Q: How does a binder grip a surface where acidic side chains sit among aromatic and aliphatic ones?

A: It has to cover the greasy parts while giving polar partners to any carboxylates it buries. That is the problem posed by this site, formed by strands and loops of a bacterial DUF6984 domain-containing protein.

Q: The target sequence is: MKNRRPTVQELSLIEFLVANAFVKIKDNWNGKLLVKPMSDGDMGSLCLCTDDRVSEEKRFFGKIASECKFVDKDGVVVIASLIIDTDGNLFELDIWKTNFEKLIEIPLTFEYLT

The starting binder, a nanobody, is: QVQLVETGGGLVQTGGSLRLSCKASGRTSSIKYMGWFRQAPGKERDFVAKIFWSDDDPTYADSVKGRFTISRDNASNMVYLLMNNLKPEDTAVYYCAATTKVSFLTFIESAYGYWGQGTQVTVSS

In silico complex, binder last:
């Protein structure tokens, strides 16, 4: 339930997705970023928050801002999507391991899909 | 875990209408998209329609645009497919599907982790 700071690997993935978004994200978000793991079978999806004074039930899905892929340690393709809310703020990181199994590790490199 | 059950299939004449229903049960709060796919005899399972679970944002295959309507009732955990002006080529087993994933790839069947058993729709000439 409690927000936490992202891991180095999580932050690296989110930074890649922000840099490749087809909308501009404000540059100072990464010092404010808090994350909360989602109940997705340990695929690694995260709720994203840059202002913890705004409650989750008052934020709404806006759109997918960018998408990338990587290969997990077991060779399975993973799709990662950055979602922004209706106000344009970071909202979710959706991780889809394409065999629907648990994510093993976020790697150092990613492939842009947009 | 999510379970999906389709109802409303049947036999109908060309130009007729049917309404398919899909009830979702289990951990439905994790669903992001629900959709309908169909499989005609001897063919691959094809995308028909999808809708974002928390918002009324439908998408349709070109072959059904203007004839089919997908809708949802989140209070009852139901998704519907209203099929108007049915043609013999609409004859297929129709499957309800759900995914917990948000991706540009939610038009493909492999993006969906939960499936119903299917309901037969037969359109006679």
């Amino acid at each position: 339930m409690k927000n936490r700071r992202p891991t180095v690997q999580e932050l690296s993935l989110i930074e890649f997705l922000v840099a490749n978004a087809f909308v501009k994200i404000k540059d100072n978000w990464n010092g404010k970023l808090l994350v909360k793991p989602m109940s997705d079978g340990d695929m690694g999806s995260l709720c994203l928050c840059t202002d913890d004074r705004v409650s989750e039930e008052k934020r709404f899905f806006g759109k997918i801002a960018s998408e990338c892929k990587f290969v997990d340690k077991d060779g399975v393709v993973v799709i990662a999507s950055l979602i922004i809310d209706t106000d344009g703020n970071l909202f979710e990181l959706d991780i889809w391991k394409t065999n629907f199994e648990k994510l093993i590790e976020i790697p150092l490199t990613f492939e842009y899909l947009t | 875990q999510v379970q999906l059950v389709e109802t409303g299939g049947g036999l109908v004449q060309t130009g007729g209408s049917l309404r398919l229903s899909c009830k979702a049960s289990g951990r439905t709060s994790s669903i992001k998209y629900m959709g309908w796919f169909r499989q005609a005899p001897g063919k691959e399972r094809d995308f028909v329609a999808k809708i974002f679970w928390s918002d009324d944002d439908p998408t349709y295959a070109d072959s059904v645009k203007g004839r089919f309507t997908i809708s949802r009732d989140n209070a009852s955990n139901m998704v519907y497919l209203l099929m108007n002006n049915l043609k013999p080529e609409d004859t297929a087993v129709y499957y309800c599907a759900a995914t917990t994933k948000v991706s540009f790839l939610t038009f493909i069947e492999s993006a969906y982790g939960y499936w119903g058993q299917g309901t037969q729709v037969t359109v006679s000439s």

How should I read the results?

A: The structures are computed, so every effect on binding is a prediction rather than a measurement. Residues are numbered sequentially along each chain, not by an antibody scheme. Each step mutates the current lead, the best design so far, and is compared with it.

Q: What does S103I do in the binder's CDR3, where Ser103 hydrogen-bonds to target Glu67?

A: It scores far below the starting design, which remains the current lead. The variant cannot be placed reliably on the target. Isoleucine is bulkier and has no hydroxyl, so crowding or the lost hydrogen bond may be responsible.

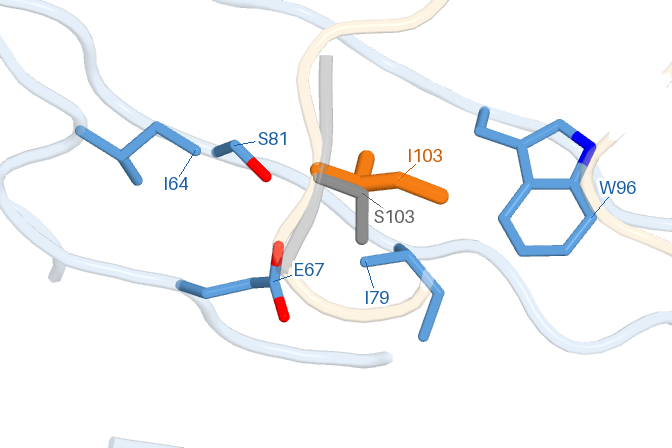
S103I near target Glu67, Ile79 and Trp96, with the old side chain gray, the new one orange and target residues blue. Only one of the repeated predictions is pictured each time, with dashes for its possible hydrogen bonds; the text counts only contacts that most of the models share.

Q: What about S30N with G113M? Ser30 in CDR1 only grazes target Ser39, as Gly113 in CDR3 does target Phe100.

A: The pair ranks higher and becomes the current lead. Asn30 hydrogen-bonds to the backbone of Ser39, and Met113 rests against Phe100. Longer side chains probably close both gaps, an amide suiting the backbone and a thioether the ring, though their contributions cannot be separated.

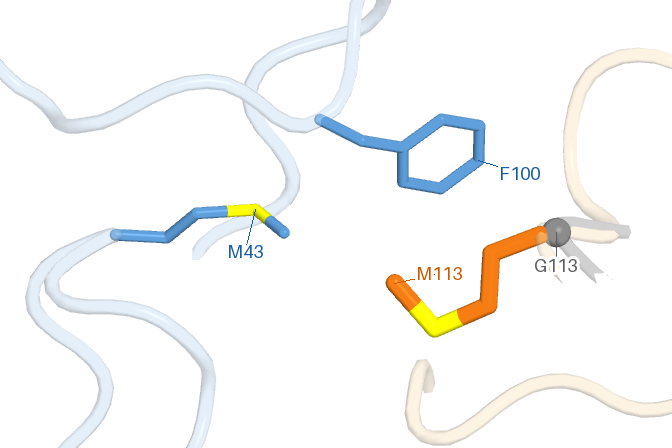
G113M with target Met43 and Phe100.

Q: How do T100K, F104V and A111S fare together? Thr100 brushes target Asp94, and Ala111 lies against target Trp96. Phe104 covers target Phe22, Ile64 and Glu67, and its backbone hydrogen-bonds to that glutamate.

A: They rank much lower and are dropped. Lys100 bonds to the backbone of target Ser39, and Ser111 still meets Trp96, but Val104 retains only packing against Glu67. The gains may not cover the losses at 104, although no mutation is isolated.

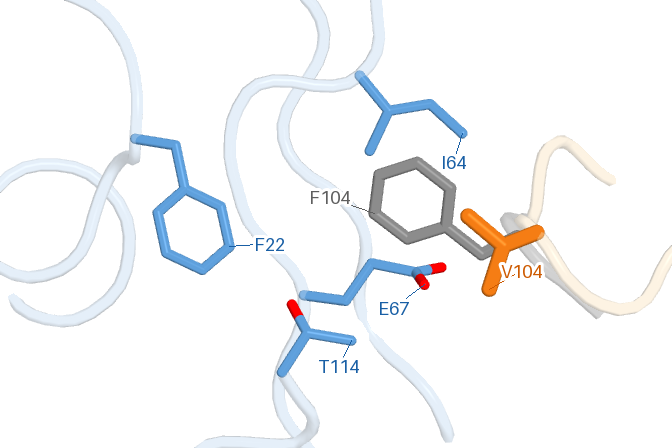
F104V with target Phe22, Ile64 and Glu67.

Q: And I108T, where the CDR3 isoleucine has only a glancing contact with target Trp96?

A: It scores about level with the current lead and is not carried forward. Thr108 has no steady target contact, suggesting a peripheral position.

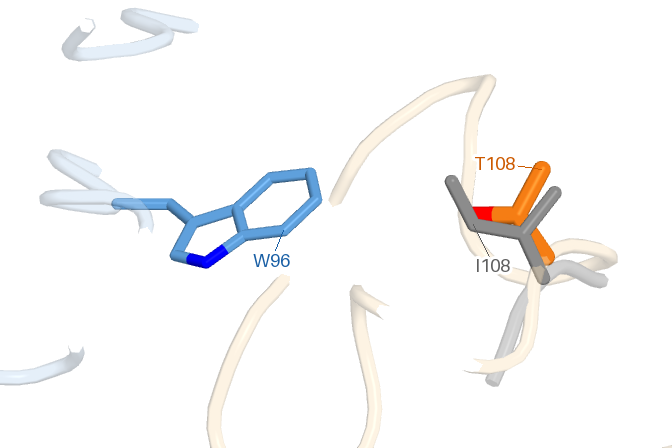
I108T beside target Trp96.

Q: What happens with T100I, K101T and F104S? Thr100 skims target Asp94, and Phe104 meets target Phe22, Ile64 and Glu67. Lys101 forms salt bridges with target Asp40 and Asp94, lies against Met43 and Trp96, and hydrogen-bonds to Ser45 and the Ile95 backbone.

A: This variant scores above the current lead and replaces it. Ile100 packs against target Asp40 and Met43. Thr101 hydrogen-bonds to Asp94 and touches Trp96, while Ser104 bonds to Glu67 through both side chain and backbone. The lysine's salt bridges are gone, and binder Val102 loses its contact with target Ile64 and its backbone bonds to Ser81 and Asp94. Hydroxyls may satisfy these acids at a lower desolvation cost than a buried charge, but the contacts alone do not explain the net gain.

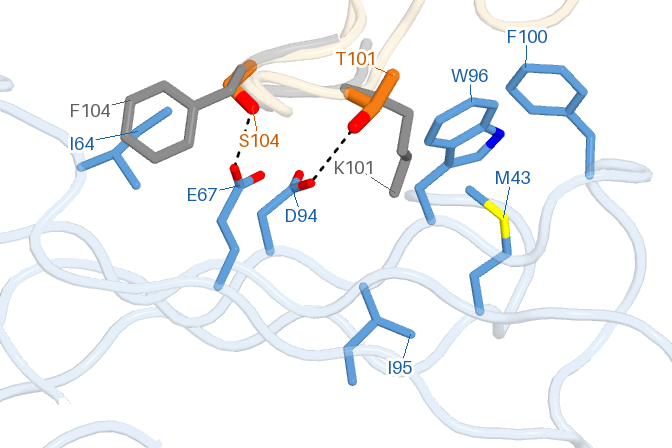
K101T and F104S with target Glu67, Asp94 and Trp96.

Q: What comes of N30H with M113F? Asn30 touches target Ser39 and bonds to its backbone, while Met113 leans on target Phe100.

A: The result ranks far lower, so neither is kept. His30 and Phe113 touch the same partners, but the bond to Ser39 disappears. That loss may matter, or a rigid ring may fit less well than flexible methionine.

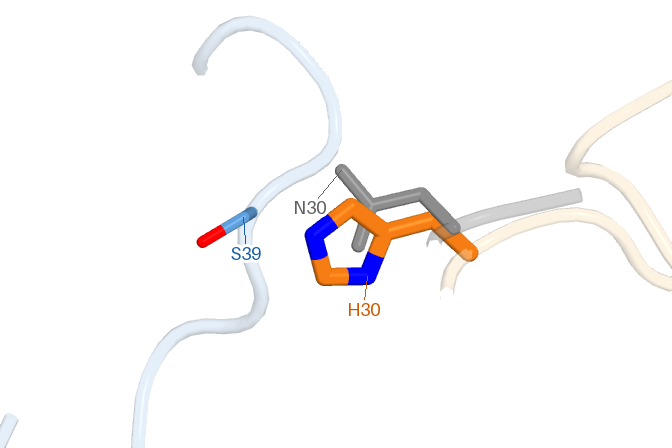
N30H beside target Ser39.

Q: Binder Ser103 and Ser104 both hydrogen-bond to target Glu67, and Ser103 also touches target Trp96. What do S103D and S104A do?

A: They score well below the current lead, which stands. No dependable binding arrangement emerges. Aspartate would put a negative charge beside Glu67 and alanine removes a hydroxyl, so either could be harmful.

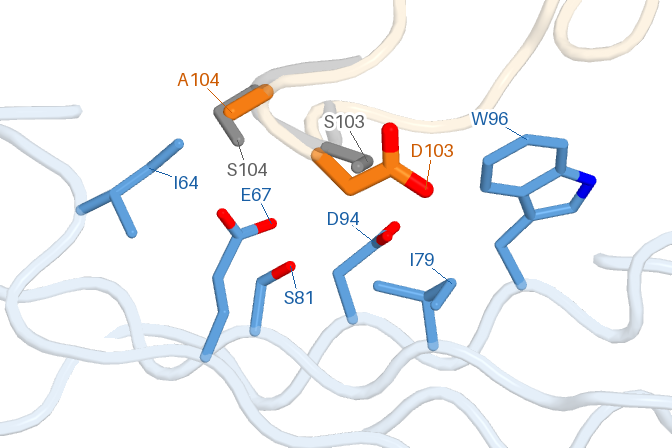
S103D and S104A laid onto the earlier design's pose, with target Glu67, Ser81 and Trp96.

Q: What about S110T? This CDR3 serine lightly brushes target Trp96, Thr98 and Phe100.

A: The ranking is essentially unchanged, and serine stays. Thr110 makes the same faint contacts, so its extra methyl group seems to find little to do.

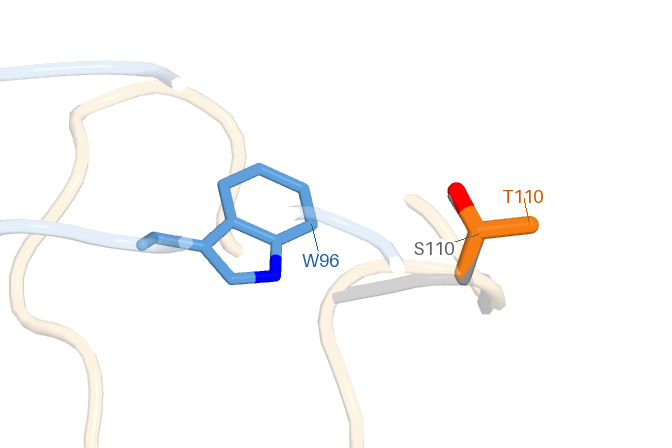
S110T beside target Trp96.

Q: Suppose the serines bonded to target Glu67 change through S103T and S104D?

A: That step ranks much lower and is discarded, with no trustworthy model of the complex. Threonine keeps a hydroxyl but adds a branch that may crowd the site, and Asp104 could repel Glu67.

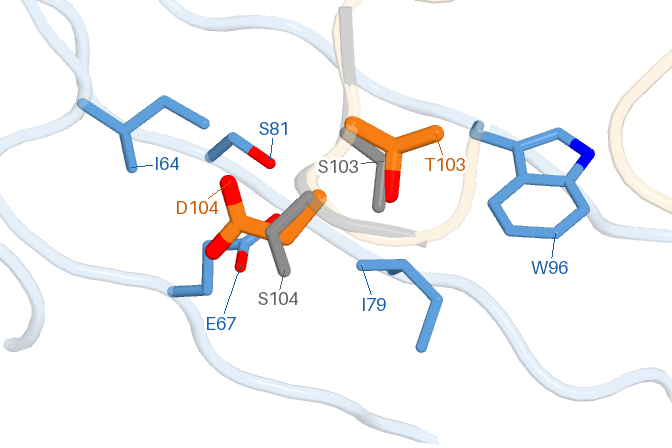
S103T and S104D laid onto the earlier design's pose, with target Ile64, Glu67 and Trp96.

Q: How about N30L with Y112H? Asn30 bonds to the backbone of target Ser39, and Tyr112 in CDR3 just reaches target Phe100.

A: The pair scores far below the current lead and is set aside. Its placement on the target is uncertain. Leucine cannot make the amide's hydrogen bond, and the tyrosine might help shape CDR3, though its slight target contact explains little.

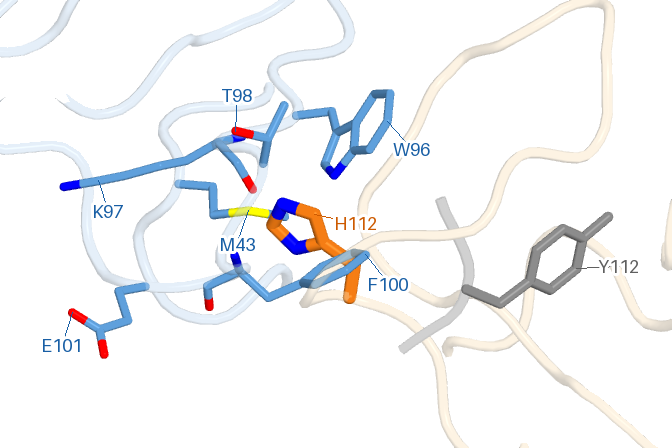
Y112H laid onto the earlier design's pose, with target Trp96, Thr98 and Phe100.

Q: Lys32 in CDR1 forms a salt bridge with target Glu92. What does K32R do?

A: It ranks higher, and Arg32 joins the current lead. The salt bridge persists, while binder Ile100 gains contact with target Phe100 and binder Val102 recovers its backbone bond to target Asp94. Arginine's longer reach and broad charged group may hold Glu92 while letting CDR3 settle better.

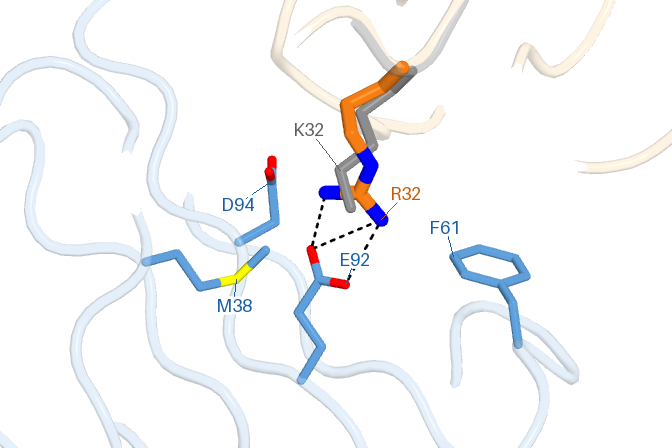
K32R with target Met38, Phe61, Glu92 and Asp94.

Q: What follows from R32Y, I100N and T101K? Arg32 pairs with target Glu92, Ile100 lies against target Asp40, Met43 and Phe100, and Thr101 bonds to target Asp94 and touches Trp96.

A: The combination ranks far lower, leaving the current lead in place. Tyr32 hydrogen-bonds to Glu92 without a charge pair, and Asn100 only grazes Asp40 and Asp94. Lys101 regains its salt bridges, and binder Val102 its contacts with target Ile64 and Ser81. The lost charge at 32 and lost packing at 100 plausibly outweigh these, if the lysine helps at all.

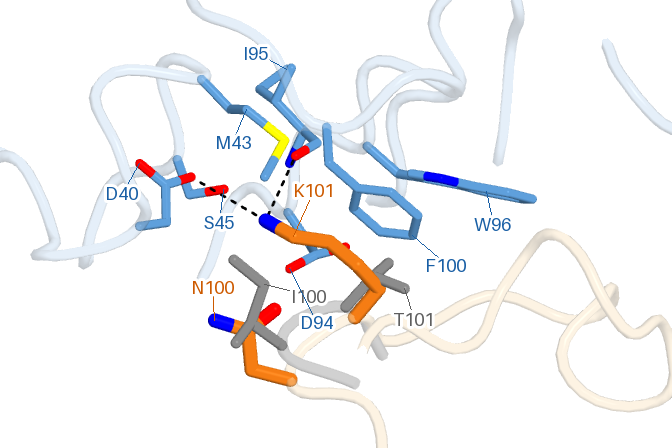
T101K and I100N with target Asp40, Met43, Asp94 and Trp96.

Q: And V102L, S104Y and S110Q? Val102 sits against target Phe61, Ile83 and Asp94, Ser104 bonds to target Glu67, and Ser110 skims target Trp96, Thr98 and Phe100.

A: They score far below the current lead and are not kept. Leu102 and Gln110 keep the old contacts, while Tyr104 covers target Phe22, Ile64 and Glu67 and bonds to the Ile64 backbone. However, the side-chain bond to Glu67 goes, as does the packing of binder Asn30 and Ile100 against target Ser39 and Phe100, respectively. The added bulk may shift the binder.

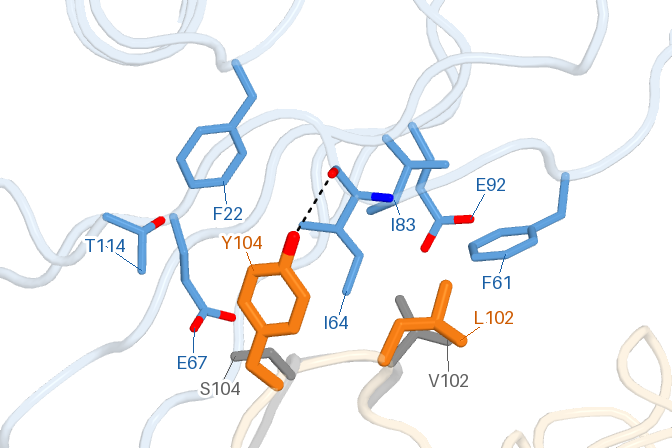
V102L and S104Y with target Phe22, Phe61, Ile64, Glu67 and Ile83.

Q: What does S103D do alone, replacing the serine that bonds to target Glu67 and touches Trp96?

A: It ranks much lower, so serine stays. No reliable complex is predicted. This mutation is therefore enough for a large drop by itself, probably because it puts a larger, negative side chain beside Glu67.

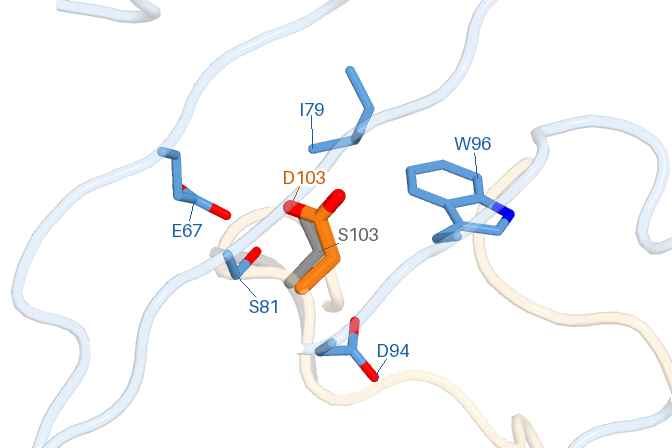
S103D laid onto the earlier design's pose, with target Glu67, Asp94 and Trp96.

Q: How do N30G and T101L fare, given that Asn30 bonds to target Ser39 and Thr101 to target Asp94?

A: Together they score far below the current lead and are dropped. Gly30 has no steady contact. Leu101 meets target Trp96 and Phe100 but offers Asp94 no hydrogen bond, and binder Ile100 loses target Met43 and Phe100. Removing both polar anchors is a likely cause.

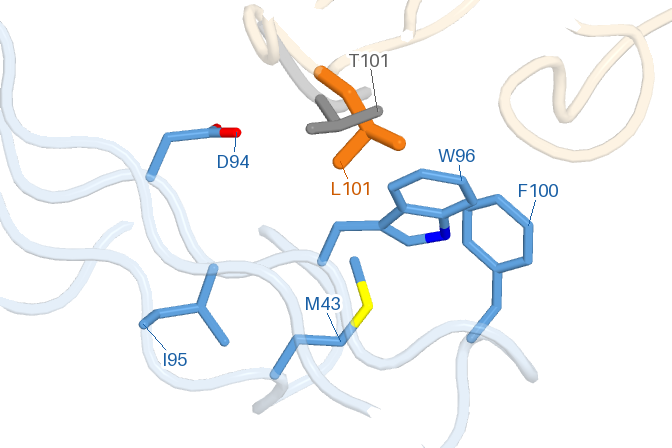
T101L with target Met43, Asp94, Trp96 and Phe100.

Q: What about I108L, where the binder's isoleucine now has no steady target contact?

A: It ranks about the same, and the current lead is retained. Leu108 finds no lasting partner either. Binder Ile100 loses its contact with target Phe100, apparently at little cost.

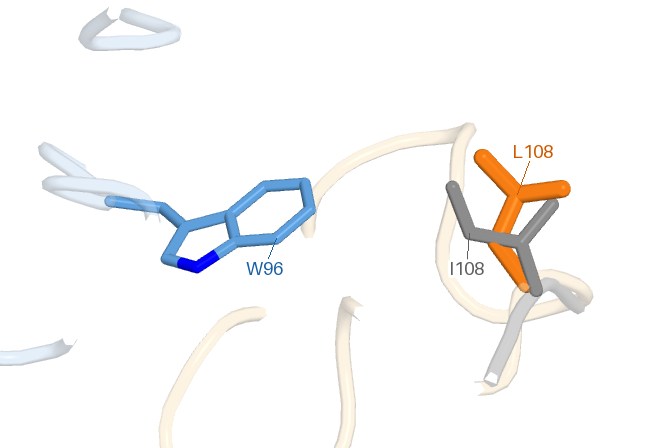
I108L beside target Trp96.

Q: Arg32 pairs with target Glu92, and Ser104 bonds to target Glu67. What happens with R32Y and S104G?

A: The variant ranks far lower and is not adopted. The model cannot settle on a placement. Losing a positive charge and a hydroxyl probably weakens the hold on both acids, and glycine may also loosen CDR3.

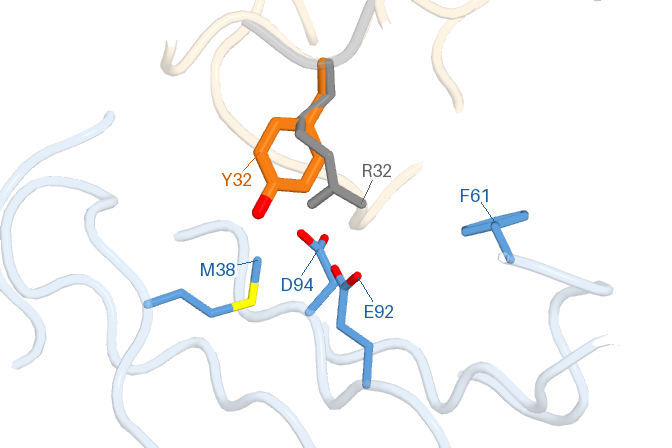
R32Y laid onto the earlier design's pose, with target Phe61, Glu92 and Asp94.

Q: And F52L with S103F? Phe52 in CDR2 rests on target Phe61, while Ser103 bonds to target Glu67 and touches Trp96.

A: This step scores far below the current lead and is discarded. Leu52 still meets Phe61. Phe103 presses against target Glu67, Ile79 and Trp96 without the hydrogen bond, and binder Leu105 loses Trp96. The ring may displace its neighbour, although F52L could contribute too.

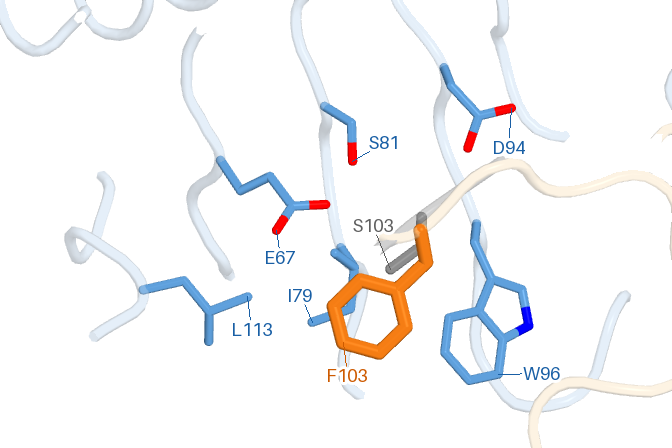
S103F with target Glu67, Ile79 and Trp96.

Q: Which design is best overall?

A: The one carrying S30N, K32R, T100I, K101T, F104S and G113M. It ranks far higher than the start, and its interface is predicted with confidence.

Its sequence is: QVQLVETGGGLVQTGGSLRLSCKASGRTSNIRYMGWFRQAPGKERDFVAKIFWSDDDPTYADSVKGRFTISRDNASNMVYLLMNNLKPEDTAVYYCAATITVSSLTFIESAYMYWGQGTQVTVSS

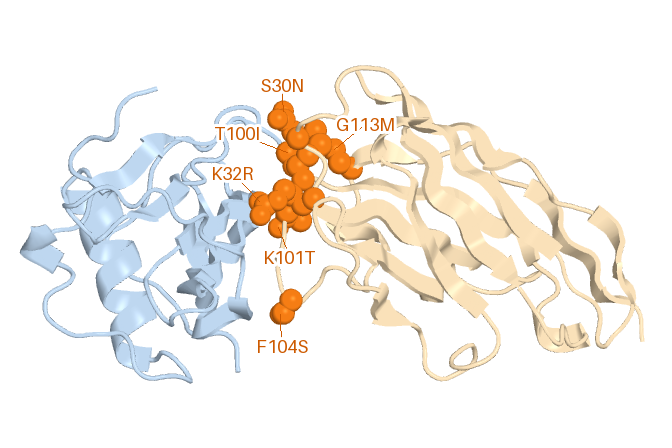
The whole final complex, with the target pale blue, the binder pale orange and side chains that differ from the start as orange spheres.

Q: So what does this target want from a binder?

A: The predictions favor a well-fitted partner for the target's strand acids: binder Arg32 for Glu92, Thr101 for Asp94, and Ser103 and Ser104 for Glu67. Single mutations support arginine over lysine at 32, and serine over isoleucine or aspartate at 103. The case for Thr101 and Ser104, and for an amide at 30 reaching the backbone of target Ser39, rests on combined mutations.

Around these, the models favor nonpolar packing: Ile100 against target Met43, Met113 against target Phe100, Phe52 and Val102 against target Phe61, and Leu105 and Ala111 against target Trp96. Modest changes at binder positions 108 and 110 make little difference.

The predictions argue against bulk or negative charge at binder position 103, and against combinations that strip away the charge at 32 or the hydrogen bond at 30. They also caution against chasing contacts for their own sake, since designs with a richly connected lysine at 101 or an aromatic ring at 104 rank lower than the design with small hydroxyl side chains at both.